Engineer: The surface this antibody Fv covers is a mostly helical patch on a DUF982 domain-containing protein from the Rhizobium/Agrobacterium group, mixing hydrophobic and charged side chains beside a loop.

The target sequence is: MTTSELKVAVRPLHVEIDGVGRYRQVFSVDDLAALLLGGGWPQSAKADPAFHRALATSLDAMELYIDPETAREAFVRAAHAAGMHVLPDDMAEMRKAG

The starting binder is: VH: EVQLVESGGGLVQPGGSLRLSCAASGFTFSSYHMSWVRQAPGKGLEWVSVIKKSGATGYADSVKGRFTISRHNSKNTLYLQMNSLRAEDTAVYYCARSTRTDSVWGQGTTVTVSS VL: DIVMTQSPSFLSASVGDRVTITCRASQGIRFLLAWYQQKPGKAPKLLIYAAIALQSGVPSRFSGSGSGTEFTLTISSLQPEDFATYYCQQKNSKSPYTFGQGTKLEIK

Here is the predicted structure of the unmutated complex.
């Protein structure tokens, strides 16, 4: 994928979207939107309000209307609502569960 | 409340010129891309022009070279300078706040190009 | 320029019907597609953004689907207030941000 447009960076994360224990790394708000709308995002989770908020904030961040961190926070909530872990965000909780 | 109010429409002869204005309120005007969209009587919507918050502009092929979009951020005003007007430019012209997640439109101003 | 083609251009239907309107892009636009409703004498109203996301205040009987080049707006059970003209618009990364030609939905 080649683009002449600079992508808006986000504080990096890894989301468990490629199967149990299988993570994909994210570096930009464009990546967030692509994952939300891609085939890997559970269809049943797309009805959740968290999904719609993550998508809207990702689009707004791509146009520099809001801070990318706001889009990142919304994405993590949407991932959690869809049953996916996010690293490093979930490291402490995952260690407790063992 | 976000509001967009267009003005400057009227009757003009072919080959004439007209300048439309759009007064914006209720938001930080300089932070948004702004667009003009027109609709000929009984016809569909036609995107006309955009000016990005950066100042970068884009135009539909049908108006390129004849229309100029501009903005005056301290006056919260968007403009469309229309030159070399043709009968097919007859339309209601809408001002719109252009985002991918929201849509705010003015009421439109009517431009009639007729002998 | 990306050409947006809607079908059908005209549709006659009854209250309670399920209707489907399609929009095809001449090249890939990913998910950057909006659907609008317009009633006579009024400015368009955004229904759906990013192909599938319902705008605030829009009834749940409206839904959007598709990506890439093929997109669908569905109204699951028509209400009297839904008789209007519907437009798709692509909002890809660069202009022009073209509209489809519209689909007029009328009472049968």

Analyst: Every structure here is a computed model, so the binding outcomes are predictions rather than measurements. I mark binder residues HC or LC, for heavy or light chain, and leave target residues unprefixed. Numbering runs sequentially along each chain. Each mutant is built on, and compared with, the best so far: the working design.

Engineer: Rate LC A53V as positive, negative, or null for predicted affinity.

Analyst: Null, most likely. In CDR-L2, alanine grazes H52 and L55, while valine grazes L37 and L55. Contacts shift elsewhere, but the starting binder remains the working design.

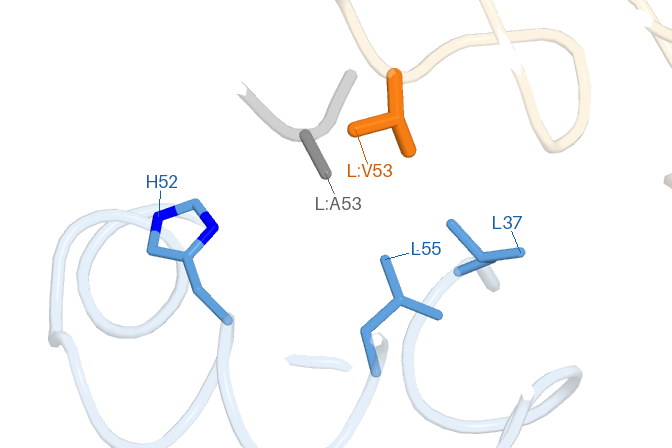
LC A53V is shown with the old side chain gray, the new one orange, and target L37, H52 and L55 blue. Throughout, dashed lines are the polar contacts of just the one model drawn; only those that persist from model to model count as bonds in the text.

Engineer: Say we engineer in HC Y32G and LC L32A. Gain, loss, or no real change?

Analyst: A large predicted loss. The CDR-H1 tyrosine rests against Y65, and the CDR-L1 leucine brushes L59. With both shortened, the binder has no reliable placement, and neither edit can be blamed alone.

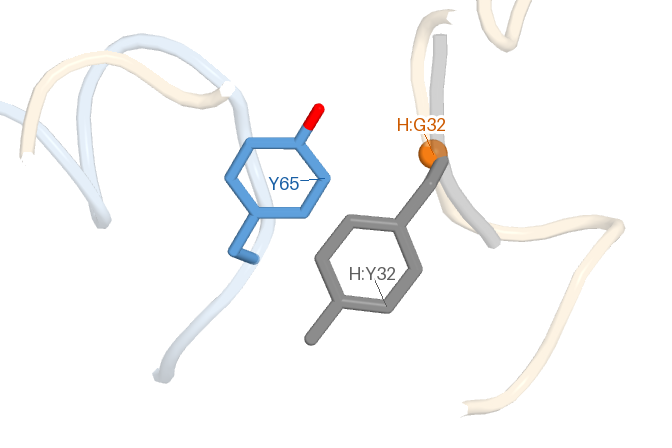
HC Y32G is overlaid on the earlier design's pose beside target Y65.

Engineer: Does HC H33M with HC S98W strengthen or weaken the complex?

Analyst: Weakens it, in the prediction. Both original residues make backbone hydrogen bonds to Y65, which their replacements only skim. HC K53 also loses its hydrogen bond to L64, and HC R100 its salt bridge with E63. The pair may unsettle the fit around the target's loop.

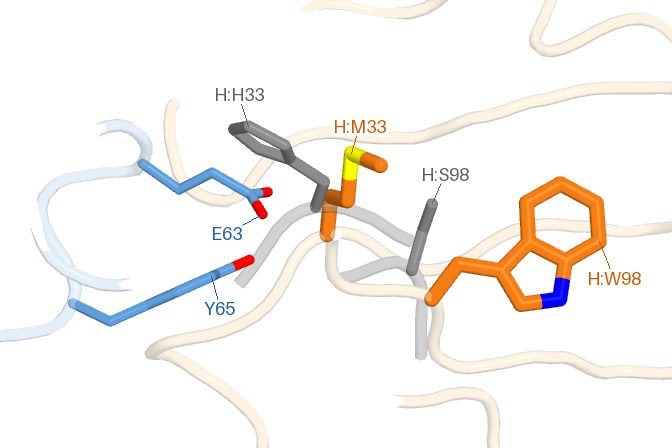
HC H33M and HC S98W appear with target E63 and Y65.

Engineer: How would you rate LC I52V?

Analyst: Null is the prediction. This CDR-L2 isoleucine lies against L37, and the shorter valine hardly reaches it, suggesting that the extra carbon contributes little.

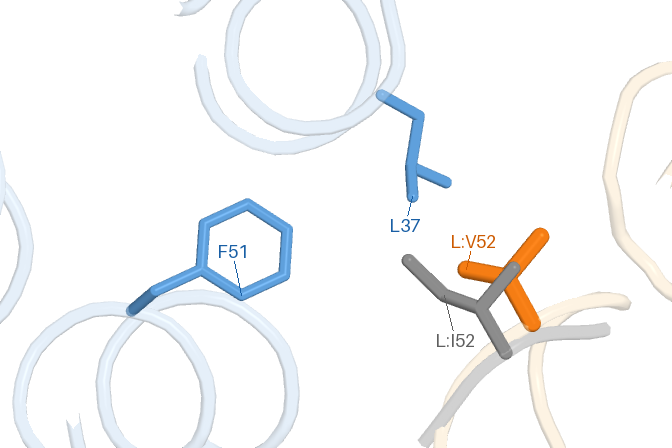
LC I52V appears with target L37 and F51.

Engineer: Say we introduce LC Y49E. Gain, loss, or no real change?

Analyst: A large computed loss. This framework tyrosine covers A56 and L59, whereas glutamate leaves no dependable pose. Replacing a broad ring with a charge probably suits that hydrophobic surface poorly.

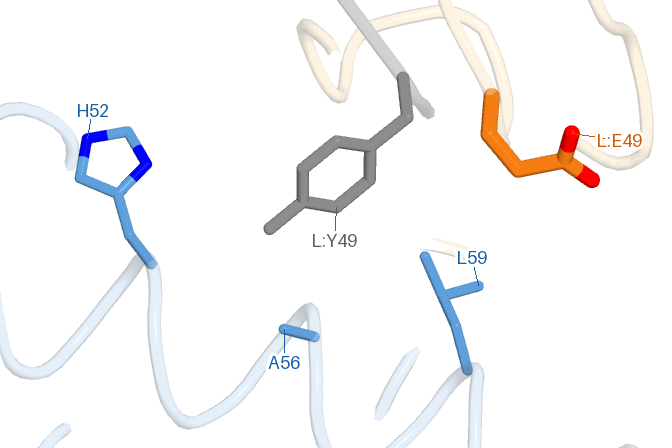
LC Y49E appears with target H52, A56 and L59.

Engineer: Does LC I52Q strengthen or weaken the complex?

Analyst: Strengthens it, as modelled, and this becomes the working design. Glutamine keeps isoleucine's contact with L37 and adds hydrogen bonds to the L37 backbone and to K46. Its amide can both donate and accept, which plausibly suits these polar partners. Elsewhere, HC R100 gains contact with L59, and LC F31 with M62.

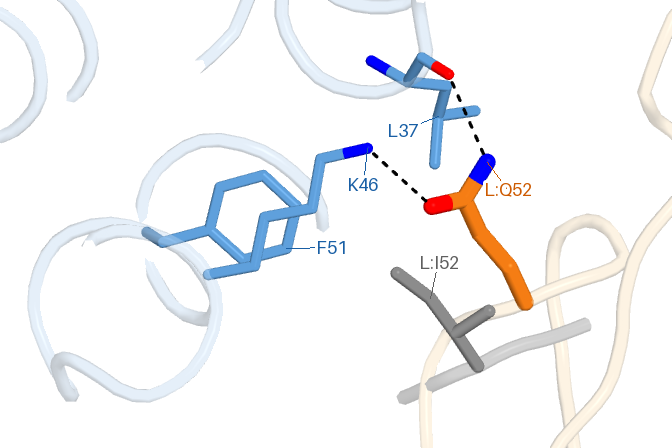
LC I52Q appears with target L37, K46 and F51.

Engineer: Rate HC T99R together with LC L32F.

Analyst: Positive for predicted affinity, so both carry forward. In CDR-H3, arginine retains threonine's contact with Y65 and adds a salt bridge to D60. Phenylalanine settles against M62, where leucine only brushed L59. HC R100 loses its salt bridge to E63, yet the pair comes out ahead. Either edit, or both, could be responsible.

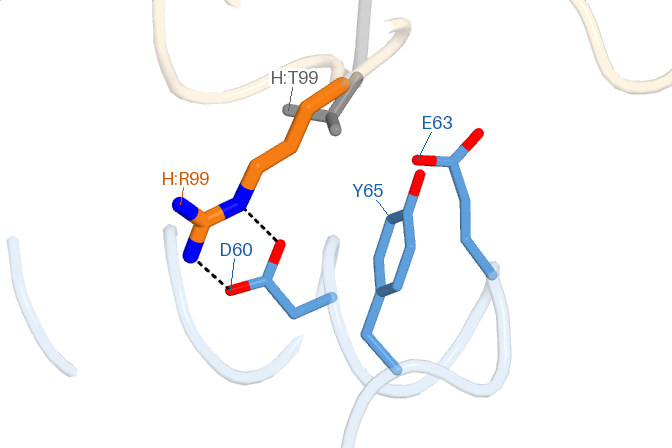
HC T99R appears with target D60, E63 and Y65.

Engineer: Say we make HC T101S. Gain, loss, or no real change?

Analyst: A predicted gain, and it joins the working design. Like threonine, serine touches A56 and L59 and hydrogen-bonds to D60, so its own contacts don't explain the result. Dropping the methyl may help neighbouring HC R99, which now also packs against D60.

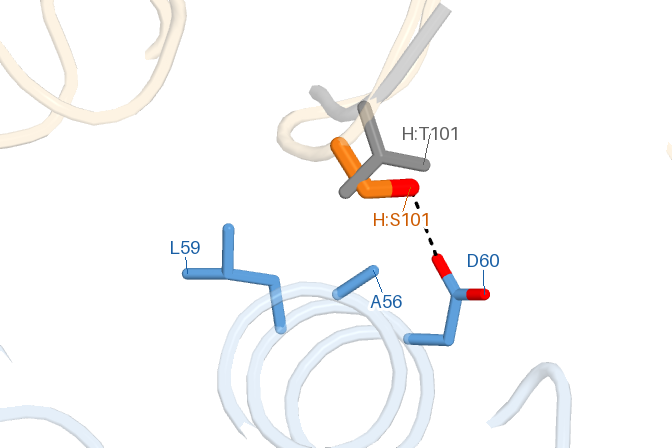
HC T101S appears with target A56, L59 and D60.

Engineer: Does LC F32G strengthen or weaken the complex?

Analyst: Weakens it greatly, by prediction. The ring now spans L59 and M62, while glycine makes no lasting contact. HC S101 also lets go of L59 and D60, and new hydrogen bonds elsewhere fail to compensate. The ring may both cover hydrophobic surface and help seat CDR-H3.

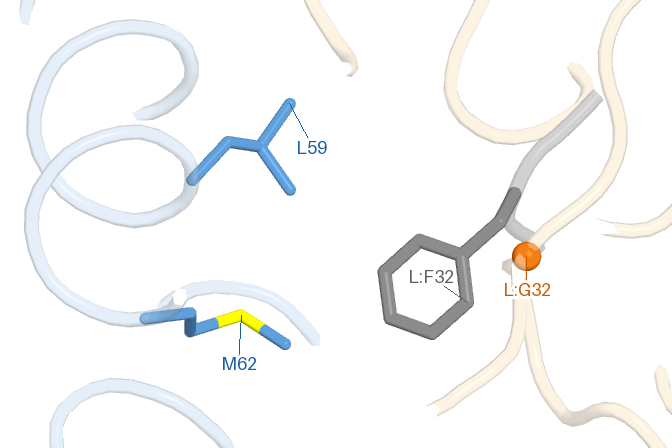
LC F32G appears with target L59 and M62.

Engineer: Positive, negative, or null for HC K53R?

Analyst: Most likely null for computed affinity. This CDR-H2 position trades a hydrogen bond to the L64 backbone for packing against Y65, apparently an even exchange. Lysine stays.

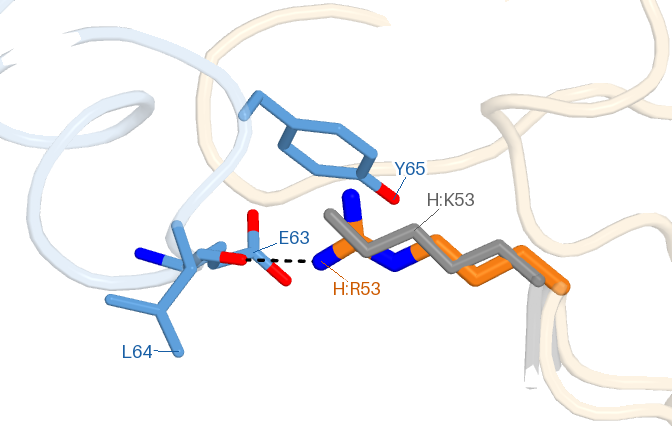
HC K53R appears with target E63, L64 and Y65.

Engineer: Suppose we put in HC R100M. Gain, loss, or neither?

Analyst: A predicted loss. Methionine preserves the contacts with L59 and E63, including the backbone hydrogen bond. However, HC S101 loses L59 and its bond to D60, and HC R99 stops packing against D60. Arginine may help hold its CDR-H3 neighbours in place.

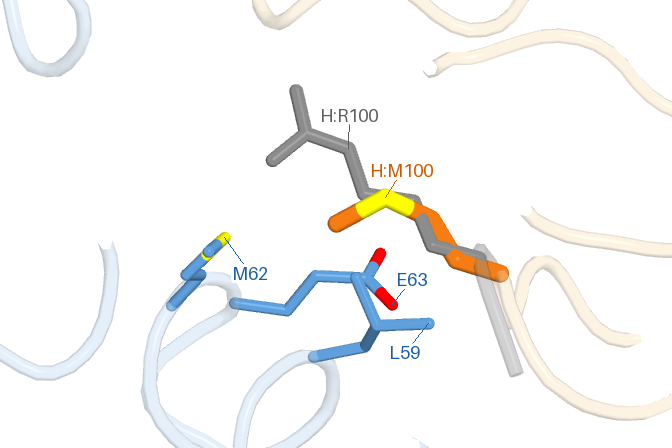
HC R100M appears with target L59, M62 and E63.

Engineer: Does HC S31G strengthen or weaken the complex?

Analyst: Does neither in the model. Serine and glycine both have only glancing contact with Y65, so there seems little to lose at this CDR-H1 position. Serine stays.

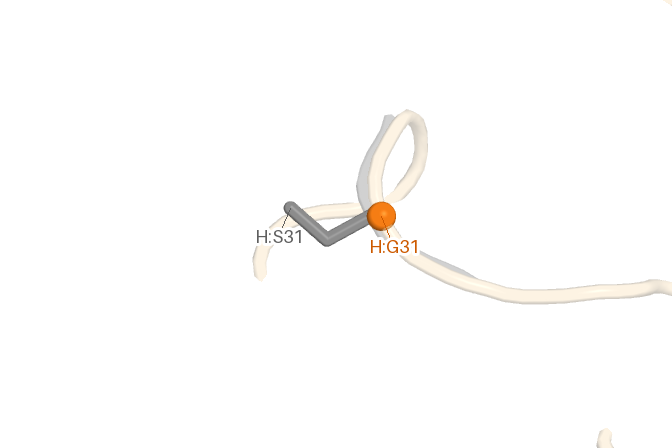
HC S31G has no target residue close enough to be drawn.

Engineer: Rate HC R99S for affinity.

Analyst: Negative is the expectation. Serine still meets Y65 but gives up the salt bridge and packing with D60, while LC F31 loses M62. That suggests a long, positive side chain is valuable for reaching the aspartate.

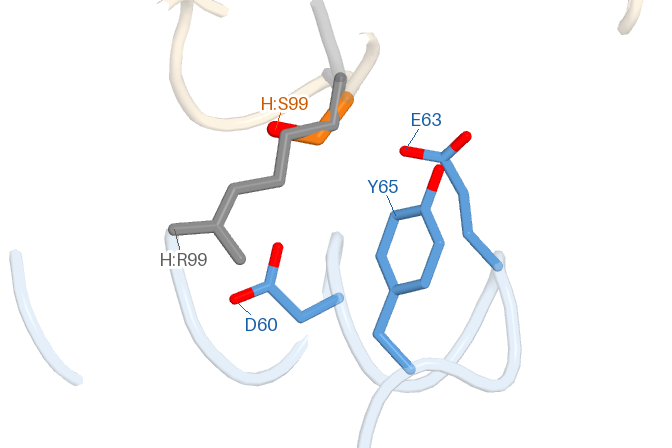
HC R99S appears with target D60, E63 and Y65.

Engineer: Say we combine HC Y32Q and LC Y97F. Gain, loss, or no real change?

Analyst: No real predicted change, so neither is kept. Glutamine lies against Y65 as tyrosine does, hinting that a ring is optional there. In CDR-L3, neither residue at LC 97 engages the target consistently.

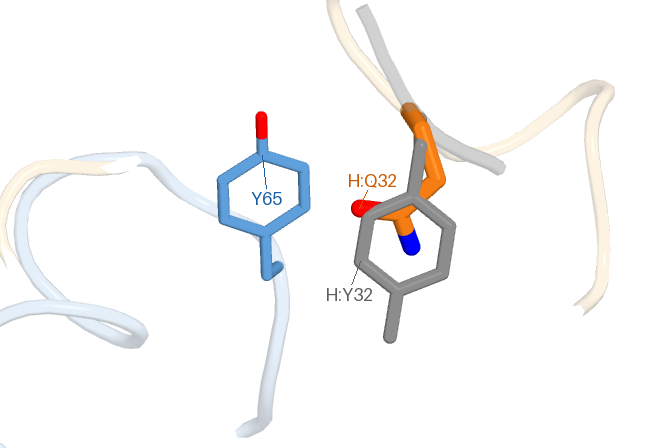
HC Y32Q appears with target Y65.

Engineer: Does HC R100P strengthen or weaken the complex?

Analyst: Weakens the modelled complex severely. Proline touches D60 and Y65 as well as L59 and E63, but the backbone hydrogen bond to E63 disappears. HC S101 loses L59 and LC A50 loses L37, although hydrogen bonds form elsewhere. Proline lacks a backbone NH and restricts loop shape, and either could account for the damage.

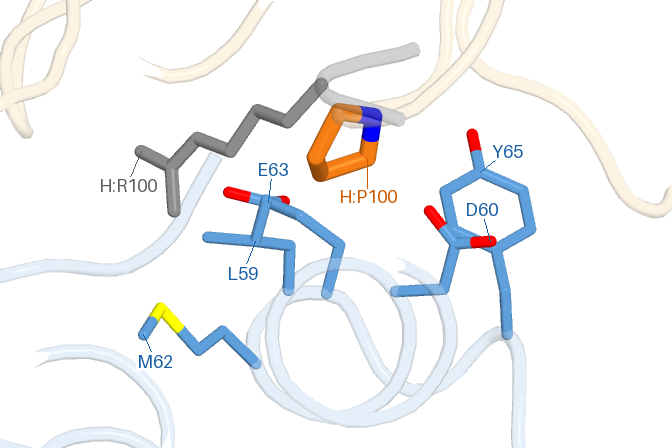
HC R100P appears with target L59, D60, M62, E63 and Y65.

Engineer: Rate HC K53N as positive, negative, or null.

Analyst: Null, most likely, for predicted binding, and lysine stays. Asparagine drops the hydrogen bond to the L64 backbone and only skims Y65, so that bond looks dispensable.

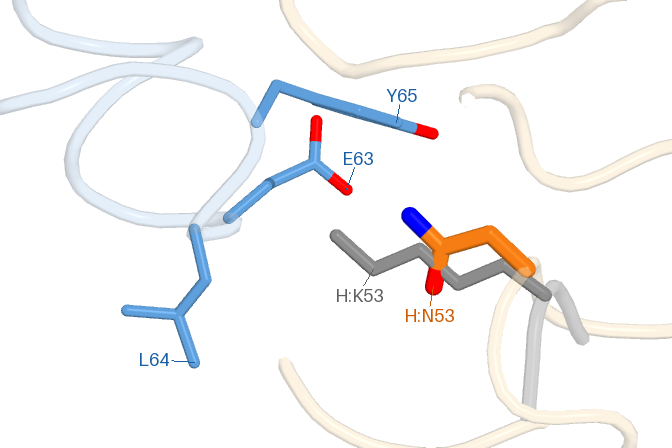
HC K53N appears with target E63, L64 and Y65.

Engineer: Which design comes out best overall?

Analyst: The one carrying HC T99R, HC T101S, LC L32F and LC I52Q. It is predicted to be far better than the start, with a confidently modelled interface.

Its sequence is: VH: EVQLVESGGGLVQPGGSLRLSCAASGFTFSSYHMSWVRQAPGKGLEWVSVIKKSGATGYADSVKGRFTISRHNSKNTLYLQMNSLRAEDTAVYYCARSRRSDSVWGQGTTVTVSS VL: DIVMTQSPSFLSASVGDRVTITCRASQGIRFFLAWYQQKPGKAPKLLIYAAQALQSGVPSRFSGSGSGTEFTLTISSLQPEDFATYYCQQKNSKSPYTFGQGTKLEIK

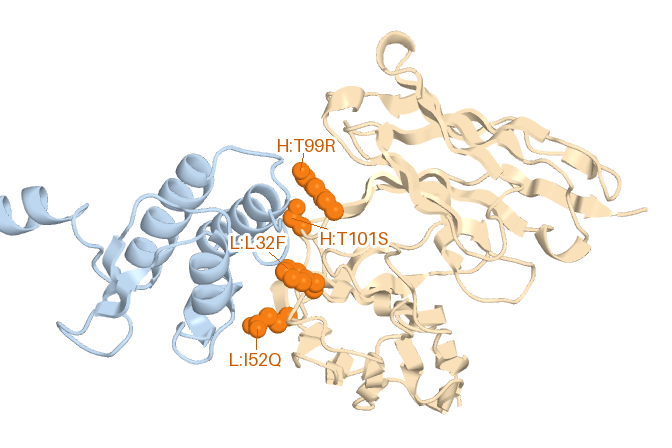
The whole final complex shows the target in pale blue and the binder in pale orange, with side chains that differ from the start as orange spheres.

Engineer: What does this target want from a binder?

Analyst: The predictions favor light-chain aromatics over the hydrophobic helical surface: LC F32 on L59 and M62, and LC Y49 on L55 and L59. LC F31 also covers A33, L37 and M62, though no mutant tests it. At LC 52, they prefer an amide that reaches K46 and the L37 backbone.

In CDR-H3, they favor arginine at HC 99 to pair with D60, arginine at HC 100 with its backbone bonded to E63, and a small hydroxyl side chain at HC 101, also bonded to D60. HC 31, HC 53 and LC 53 tolerate the replacements tried, without benefit.

They argue against an acid at LC 49, stripping the ring from LC 32, serine at HC 99, methionine or especially proline at HC 100, and placing large hydrophobic residues at HC 33 and HC 98 together.